# A minibinder on the strands of a Streptomycetaceae secreted protein

The starting design is a 64-residue minibinder that lays a helix and three strands against a secreted protein from Streptomycetaceae. All structures and outcomes here are computed predictions, unconfirmed by experiment.

The target sequence, possibly one domain of the protein: MRRTERTLAVTALTACALIGVATGPAAASGDVLLPHPGPEGLVWVEEWTGDGGVASGGAWEKLPTVLTVACEGGGDVRVTMSQESEVAAFTVDCPAGEAAVGSVTMDPGVVRSGSFVIGVDASADTIRWALTVTQPES

The starting binder: SNREKLEEGLEFYEENEYMKEDGFKVRKLYFRDRKTGLIISAPPEEIDYIDEDKYEFIALHVTN

Structure prediction before any mutation:
């Protein structure tokens, strides 16, 4: 089983090649566009299709901010993050046959403490996407 | 309270989106488990039943 060591995350990620048997629904695991962001996460939209938005609080200006979007379905998504003005914008191309991931990392101070809004404008109503925002310590 | 935070979040969202679609619909609420730090979700109908001592309201997902 998963016994060895739980220690370093070593096993967790690279474990994608571990003991051979995909016992969980591999499709369900493979269906997750972005994994749960862990305790450094502020936002996790596991899956949505088409346009959407997020309002979130809890950003700290002394930490960097990583905004990550994964998408598929043929087309693209334009992602924006705003507080009183836009602090980030980028586009992710979304291949029809497999998911693609894009992200931006913002230095401390770019995102101010408090709340923010994220918008996702999909070029088609069939584009499937997921999104995370994290503030890792470092 | 969670309802106050929901109202503040919706006002904040609305102020930052000039292309307002009539009837923004809240799809999910997101909370941080205060002990583990991990995010969980709940449908908006359950907002009054989420224990504020255990969970911190942190985000909401809205759509057209």
């Amino acid at each position: 089983m998963r016994r060895t060591e739980r220690t370093l995350a070593v096993t967790a990620l690279t474990a994608c090649a571990l003991i051979g048997v995909a016992t969980g629904p591999a499709a369900a695991s493979g269906d997750v566009l972005l994994p749960h962001p862990g305790p450094e996460g502020l936002v996790w939209v596991e899956e949505w299709t088409g346009d959407g938005g997020v309002a979130s609080g809890g950003a700290w200006e002394k930490l960097p901010t990583v905004l990550t979007v994964a998408c598929e379905g043929g087309g693209d998504v334009r992602v924006t993050m705003s507080q009183e003005s836009e602090v980030a914008a980028f586009t992710v191309d979304c291949p029809a046959g497999e998911a693609a991931v894009g992200s931006v990392t913002m230095d401390p101070g770019v995102v101010r403490s408090g709340s923010f809004v994220i918008g996702v404008d999909a070029s088609a109503d069939t584009i499937r996407w997921a999104l995370t925002v994290t503030q890792p310590e470092s | 309270s969670n309802r106050e935070k929901l109202e503040e979040g919706l006002e904040f969202y609305e102020e930052n989106e000039y292309m307002k679609e009539d009837g923004f619909k809240v799809r999910k609420l997101y909370f941080r488990d205060r002990k583990t730090g991990l995010i969980i979700s709940a449908p908006p109908e359950e907002i009054d039943y989420i224990d504020e001592d255990k969970y911190e309201f942190i985000a909401l997902h809205v759509t057209n």

Target residues are labelled as such throughout; all others belong to the binder. The binder's strand 3 pairs edge to edge with a target strand, the backbones of I58, L60 and V62 hydrogen bonding to target G57, A55 and G53. From helix 1, F12, Y13 and N16 gather around target V117. Strand 1 sets R27, K28 and Y30 against target W48, E46 and W44, while L38 and I39 of strand 2 follow the target from H36 to V43.

## The tip of strand 3

Trial 1 makes the substitution T63W, where the threonine rests against target W48. Predicted binding is much stronger. W63 keeps that contact, and R27 gains a salt bridge to target E46 and a hydrogen bond to the backbone of target E47. The broad indole probably covers the target tryptophan better and may help position the arginine. This becomes the best design so far, and W63 is carried forward.

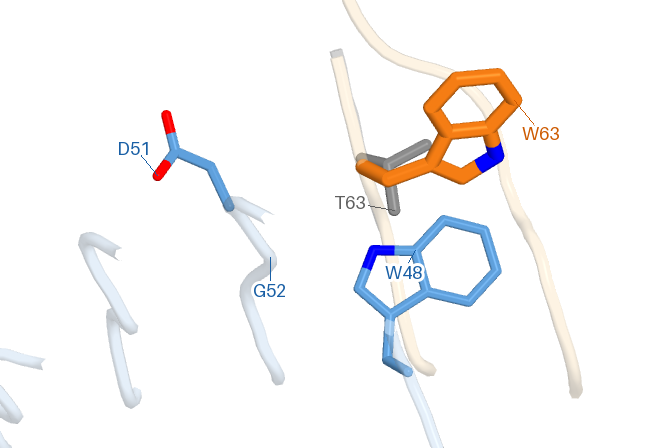
T63W beside target W48, D51 and G52, with the old side chain in gray, the new one in orange and target residues in blue. These views use one predicted model apiece and draw its polar contacts as dashes; the text counts only contacts that most of the models share.

## Helix 1 and the neighbouring strands

Trial 2 combines F12Y+R27I+L38S+L60W. F12 lies across target S115, F116 and V117, R27 engages target E46, E47 and W48, L38 covers target H36, G38 and P39, and L60 sits on target A55. The variant is a far poorer predicted binder than the best design so far, and it cannot be placed reliably on the target. Isoleucine cannot make arginine's polar bonds, and serine gives up most of leucine's nonpolar surface, but neither can be singled out.

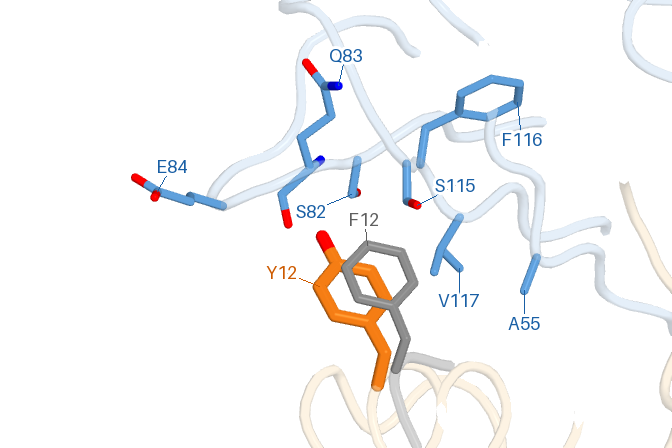
F12Y near target S115, F116 and V117, with the variant laid onto the earlier design's pose.

In trial 3, F12I+K28H+Y30L+L38A again alters the residues on target F116 and P39. It also replaces K28, which forms a salt bridge with target E46, and Y30, which lies on target W44 and hydrogen bonds to its backbone and to target E46. The set is expected to hurt badly, and no dependable binding mode emerges. Removing two partners of that glutamate is a plausible cause, though the smaller side chains at 12 and 38 may contribute.

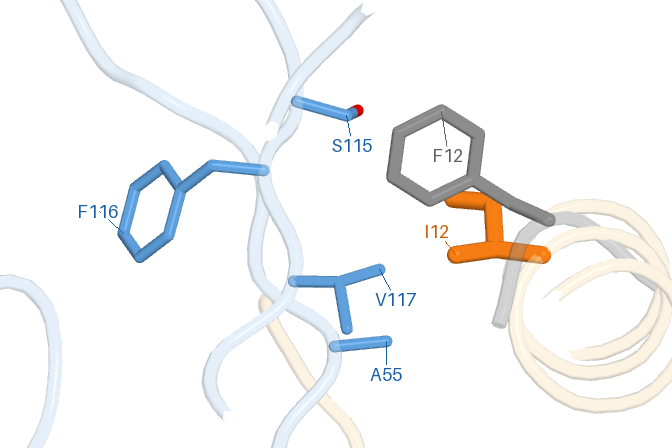
F12I by target A55, F116 and V117, with the variant superimposed on the earlier design's pose.

Trial 4, F12L+R27V+L38P+L60R, changes the side chains that meet target F116, E46, P39 and A55, respectively. Predicted binding is much weaker, and the binder's position is uncertain. Proline could distort strand 2, and arginine brings charge to a nonpolar contact, but their effects cannot be separated from the others.

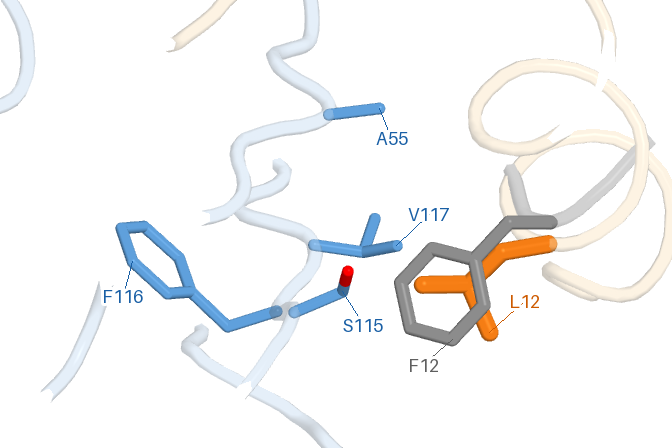
F12L with target A55, S115, F116 and V117.

Trial 5 tests G9L alone, at a helix glycine that only grazes target A55. Predicted binding is essentially unchanged. L9 now reaches target A55 and S56, and F12 picks up target Q83. Leucine generally suits a helix and there appears to be room for it, yet the added contacts bring no clear gain. The best design so far keeps G9.

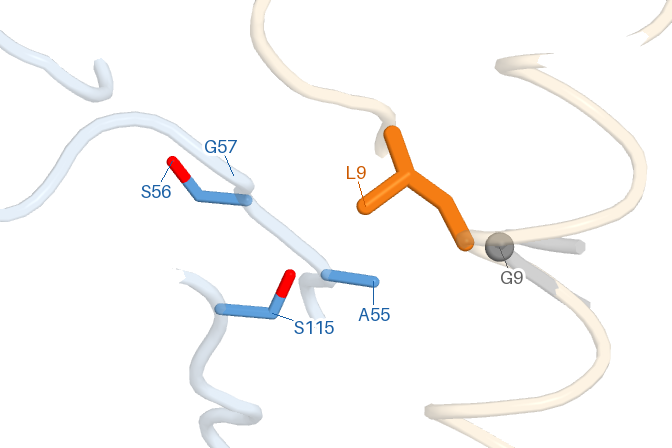
G9L next to target A55, S56, G57 and S115.

## The paired strand edge and its surroundings

Trial 6 introduces K28R+G37V+A59N+L60H. K28 pairs with target E46, G37 skims target G38 and P39, and A59 and L60 lie against target S56 and A55. This is a much poorer predicted binder, with no trustworthy placement. Polar side chains at 59 and 60 may upset the strand pairing, or valine may resist a backbone shape that glycine allows.

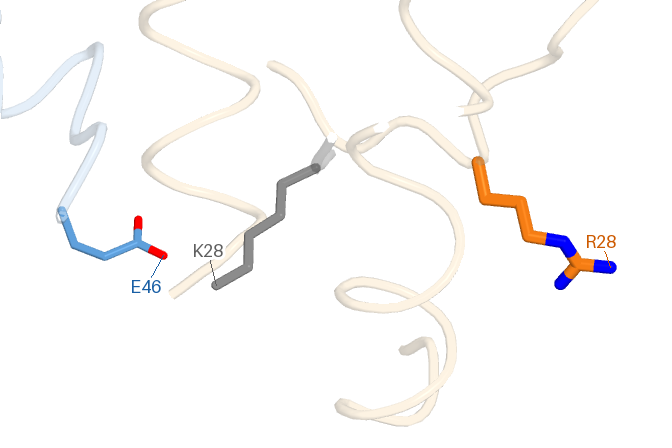
K28R and target E46, with the variant overlaid on the earlier design's pose.

Trial 7 is F12P+Y13E+K28H+H61I. Both helix aromatics touch target V117, and Y13 also spans target G53, V54 and A55; K28 meets target E46, and H61 lies on target V45 and W48. Together the substitutions are expected to hurt greatly. The modelled complex is too uncertain to read, but a proline in the helix and a carboxylate facing nonpolar surface are both likely liabilities.

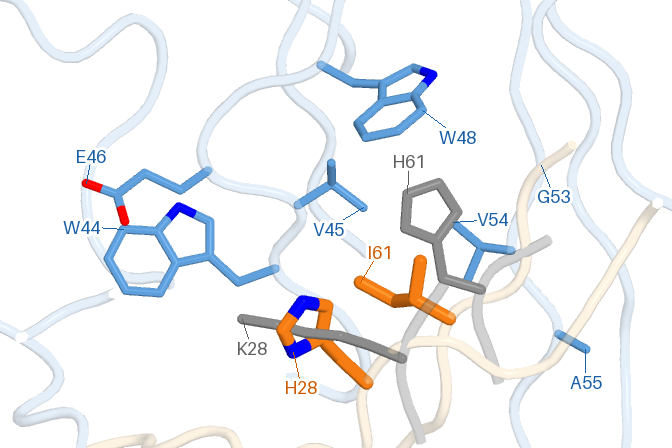
H61I and K28H among target W44, V45, E46 and W48.

Trial 8 makes only A59V, where the alanine methyl touches target S56 within the paired strand. Predicted binding is far weaker, and the binder finds no convincing position. Since the neighbours on both sides hydrogen bond to the target backbone, there may be no space for a branched side chain without prying the strands apart.

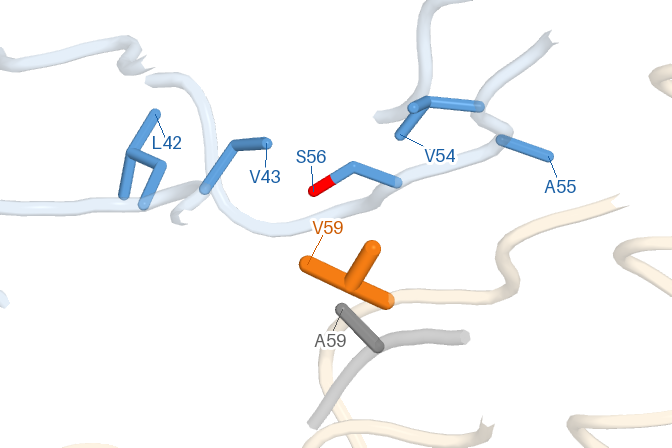
A59V with target L42, V43, V54, A55 and S56.

With Y13L, trial 9 replaces the ring that stretches from target G53, V54 and A55 to target V117. The result is a far poorer predicted binder, without a reliable picture of its contacts. Leucine is still hydrophobic, so the likely requirement is tyrosine's reach and flat face, which suit the shallow surface over a glycine.

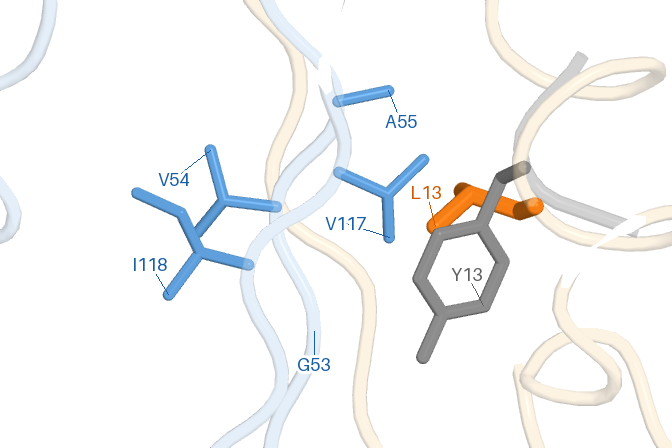
Y13L facing target G53, V54, A55 and V117.

## Strand 1 at target E46 and W48

Trial 10 tries R27K. The arginine lies on target W48, forms a salt bridge with target E46 and hydrogen bonds to the backbone of target E47. The substitution is expected to hurt severely. Lysine retains only the tryptophan contact, and Y30 also loses its hydrogen bond to target E46. Positive charge alone seems insufficient; arginine's longer reach and flat guanidinium, with its several hydrogen bond donors, probably matter.

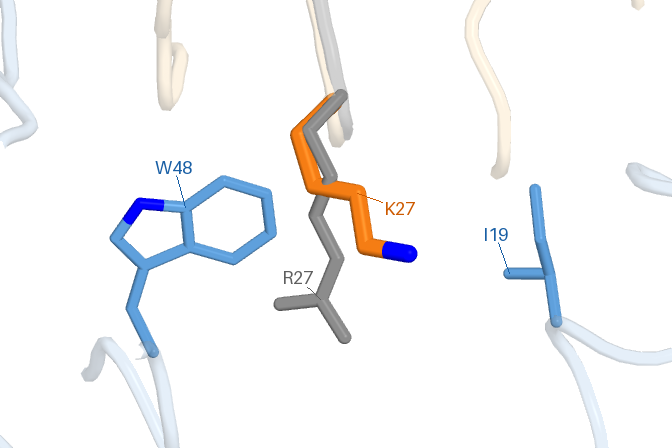
R27K with target I19 and W48, the old binder laid onto the new pose.

Trial 11 puts R27L at the same site, by target E46, E47 and W48. Predicted binding is again much weaker. Leucine stays on target W48 but makes no polar bonds, and new contacts from E17 to target V117 and from K20 to target D51, the latter a salt bridge, do not compensate. Simple nonpolar packing apparently cannot stand in for arginine either.

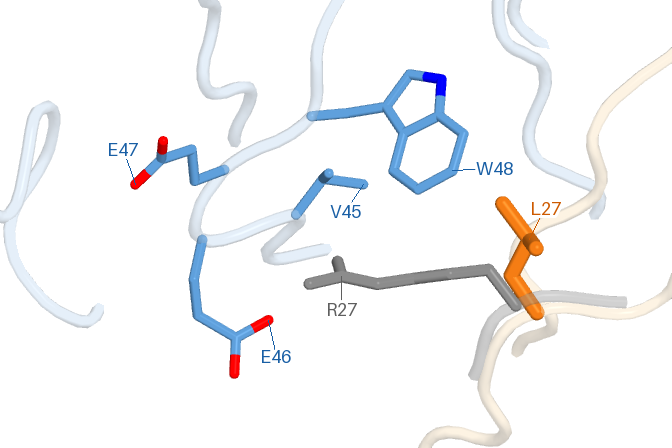
R27L alongside target V45, E46, E47 and W48.

Trial 12, R27E+I58R+A59L+L60F, changes that arginine together with the strand 3 residues resting on target L42, S56 and A55. It gives a much poorer predicted binder whose position is unresolved. Glutamate may be repelled by target E46, and leucine at 59 may crowd the strand as valine seemed to, although neither is isolated here.

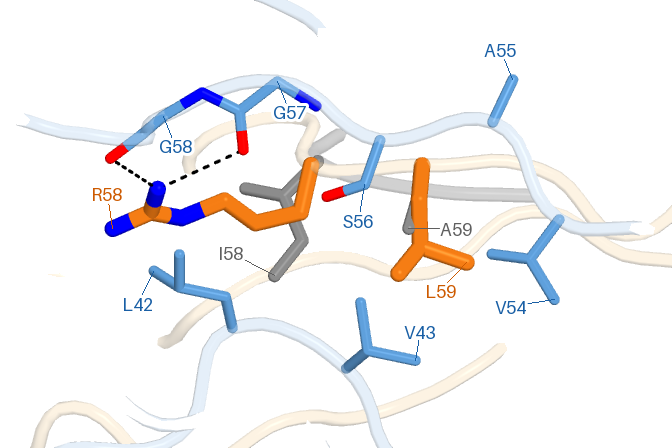
I58R and A59L near target L42, A55, S56 and G57.

Trial 13 brings F12I+E17D+R27M+I58V. F12 covers target S115 through V117, the loop residue E17 brushes target V117, R27 holds target E46 through W48, and I58 touches target L42. Predicted binding is weaker. I12 reaches only target S115, D17 has no steady contact, and M27 keeps only target W48. V58 preserves its backbone bonds but loses target L42, while Y13 slips off target V54. This general thinning probably accounts for the decline, but the contacts do not explain why it is milder than with R27K or R27L alone.

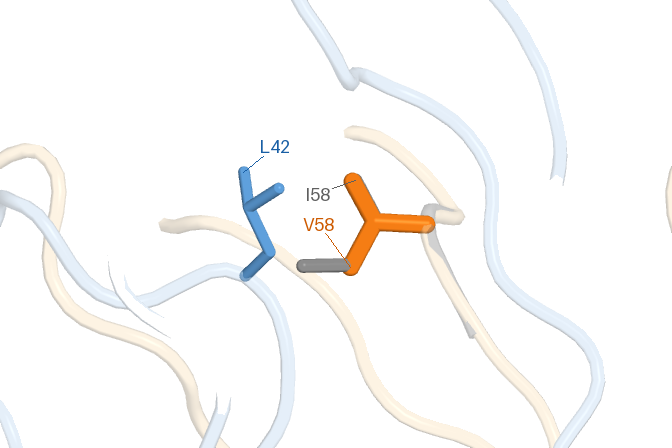
I58V and target L42.

## The rim and the surface around target A55

Trial 14 makes N16E, at a helix asparagine that leans on target V117. This is expected to hurt a great deal. E16 keeps that contact and adds target Q83, while R27 loses its salt bridge to target E46. The new negative charge may sit poorly near target E84, though the contacts do not show how the effect reaches R27.

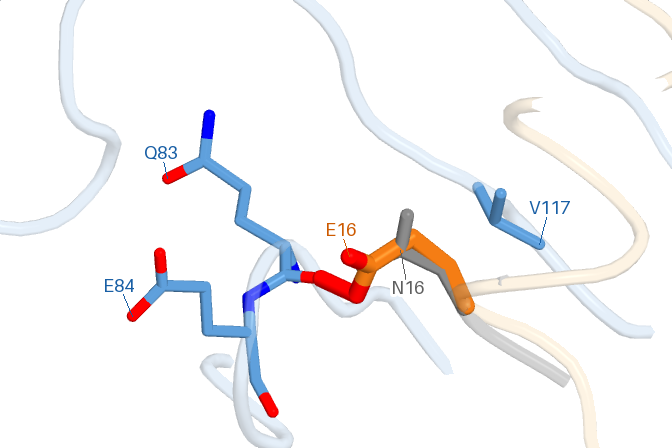
N16E by target Q83, E84 and V117, with the old binder superimposed on the new pose.

In trial 15, L38R replaces the leucine spread over target H36, G38 and P39. Predicted binding becomes far weaker. Arginine holds only target H36, and a new contact between E17 and target V117 does not offset the loss. The glycine and proline of this target loop probably favor a compact nonpolar partner over a long, charged one.

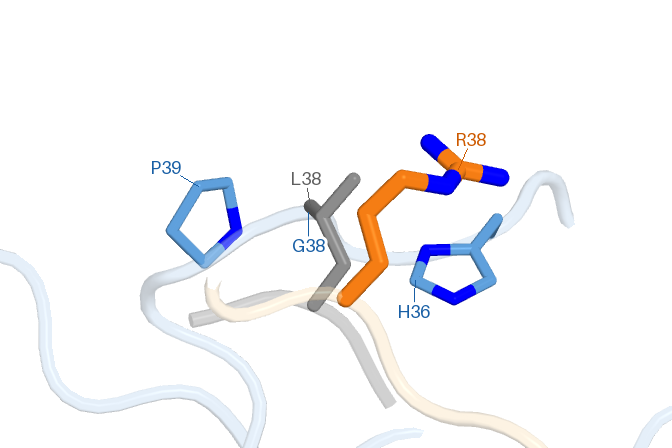
L38R at target H36, G38 and P39.

Trial 16 combines G9L+E17G+L60V+W63T. G9 and E17 make glancing contact with target A55 and V117, respectively; L60 both touches target A55 and pairs with its backbone; and W63 lies on target W48. The variant is a better predicted binder and becomes the best design so far. L9 settles on target A55 and S56, while G17, V60 and T63 keep their predecessors' contacts. F12 gains target Q83 and Y18 hydrogen bonds to target T80, although R27 loses its polar bonds to target E46 and E47.

The smaller, strand-favoring valine may make room for L9, and glycine may let the loop bring Y18 into place. No single substitution can take the credit: G9L alone made no clear difference, and T63 was much less favorable than W63 in the starting background.

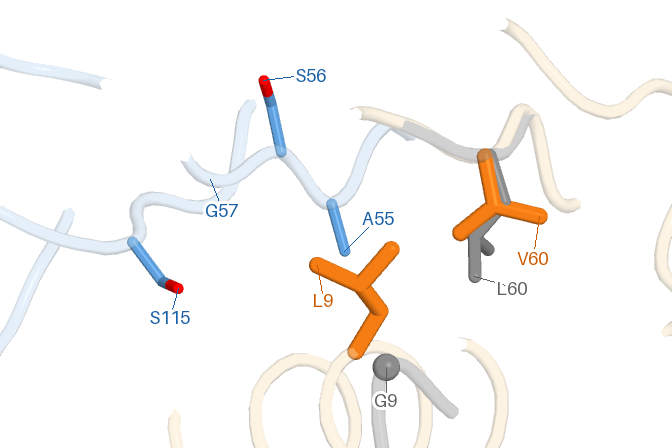
L60V and G9L around target A55, S56, G57 and S115.

## The whole interface

The best design overall comes from trial 16 and is a far better predicted binder than the start. With position 63 back to threonine, it differs from the start by G9L+E17G+L60V.

Its sequence: SNREKLEELLEFYEENGYMKEDGFKVRKLYFRDRKTGLIISAPPEEIDYIDEDKYEFIAVHVTN

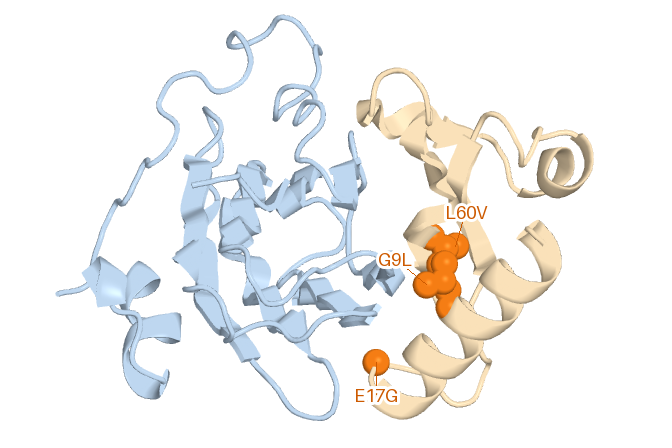
The final complex, with the target in pale blue, the binder in pale orange and side chains that differ from the start as orange spheres.

The predictions favor a binder that pairs a strand with target G53 through G57, using the backbones of positions 58, 60 and 62. Alanine suits position 59, where even valine is expected to hurt, and isoleucine at 58 reaches target L42. Leucine or valine fits at 60; aromatic and charged replacements appear only in combinations with much weaker predicted binding.

On the helix, the favored residues are aromatic Y13 and uncharged N16 around target V117, along with F12, though that position is only ever changed with others. Leucine at 13 and glutamate at 16 are best avoided. The target loop around P39 appears to want nonpolar cover from L38, with arginine a poor replacement.

Around target E46 and W48, the predictions favor arginine at 27 over lysine or leucine, even though its salt bridge is absent from the best design. There, K28 and Y30 supply the charge and hydrogen bond for target E46, and K20 pairs with target D51. Tryptophan at 63 is expected to help on its own, but the strongest predicted binding comes with threonine there and L9, G17 and V60 together.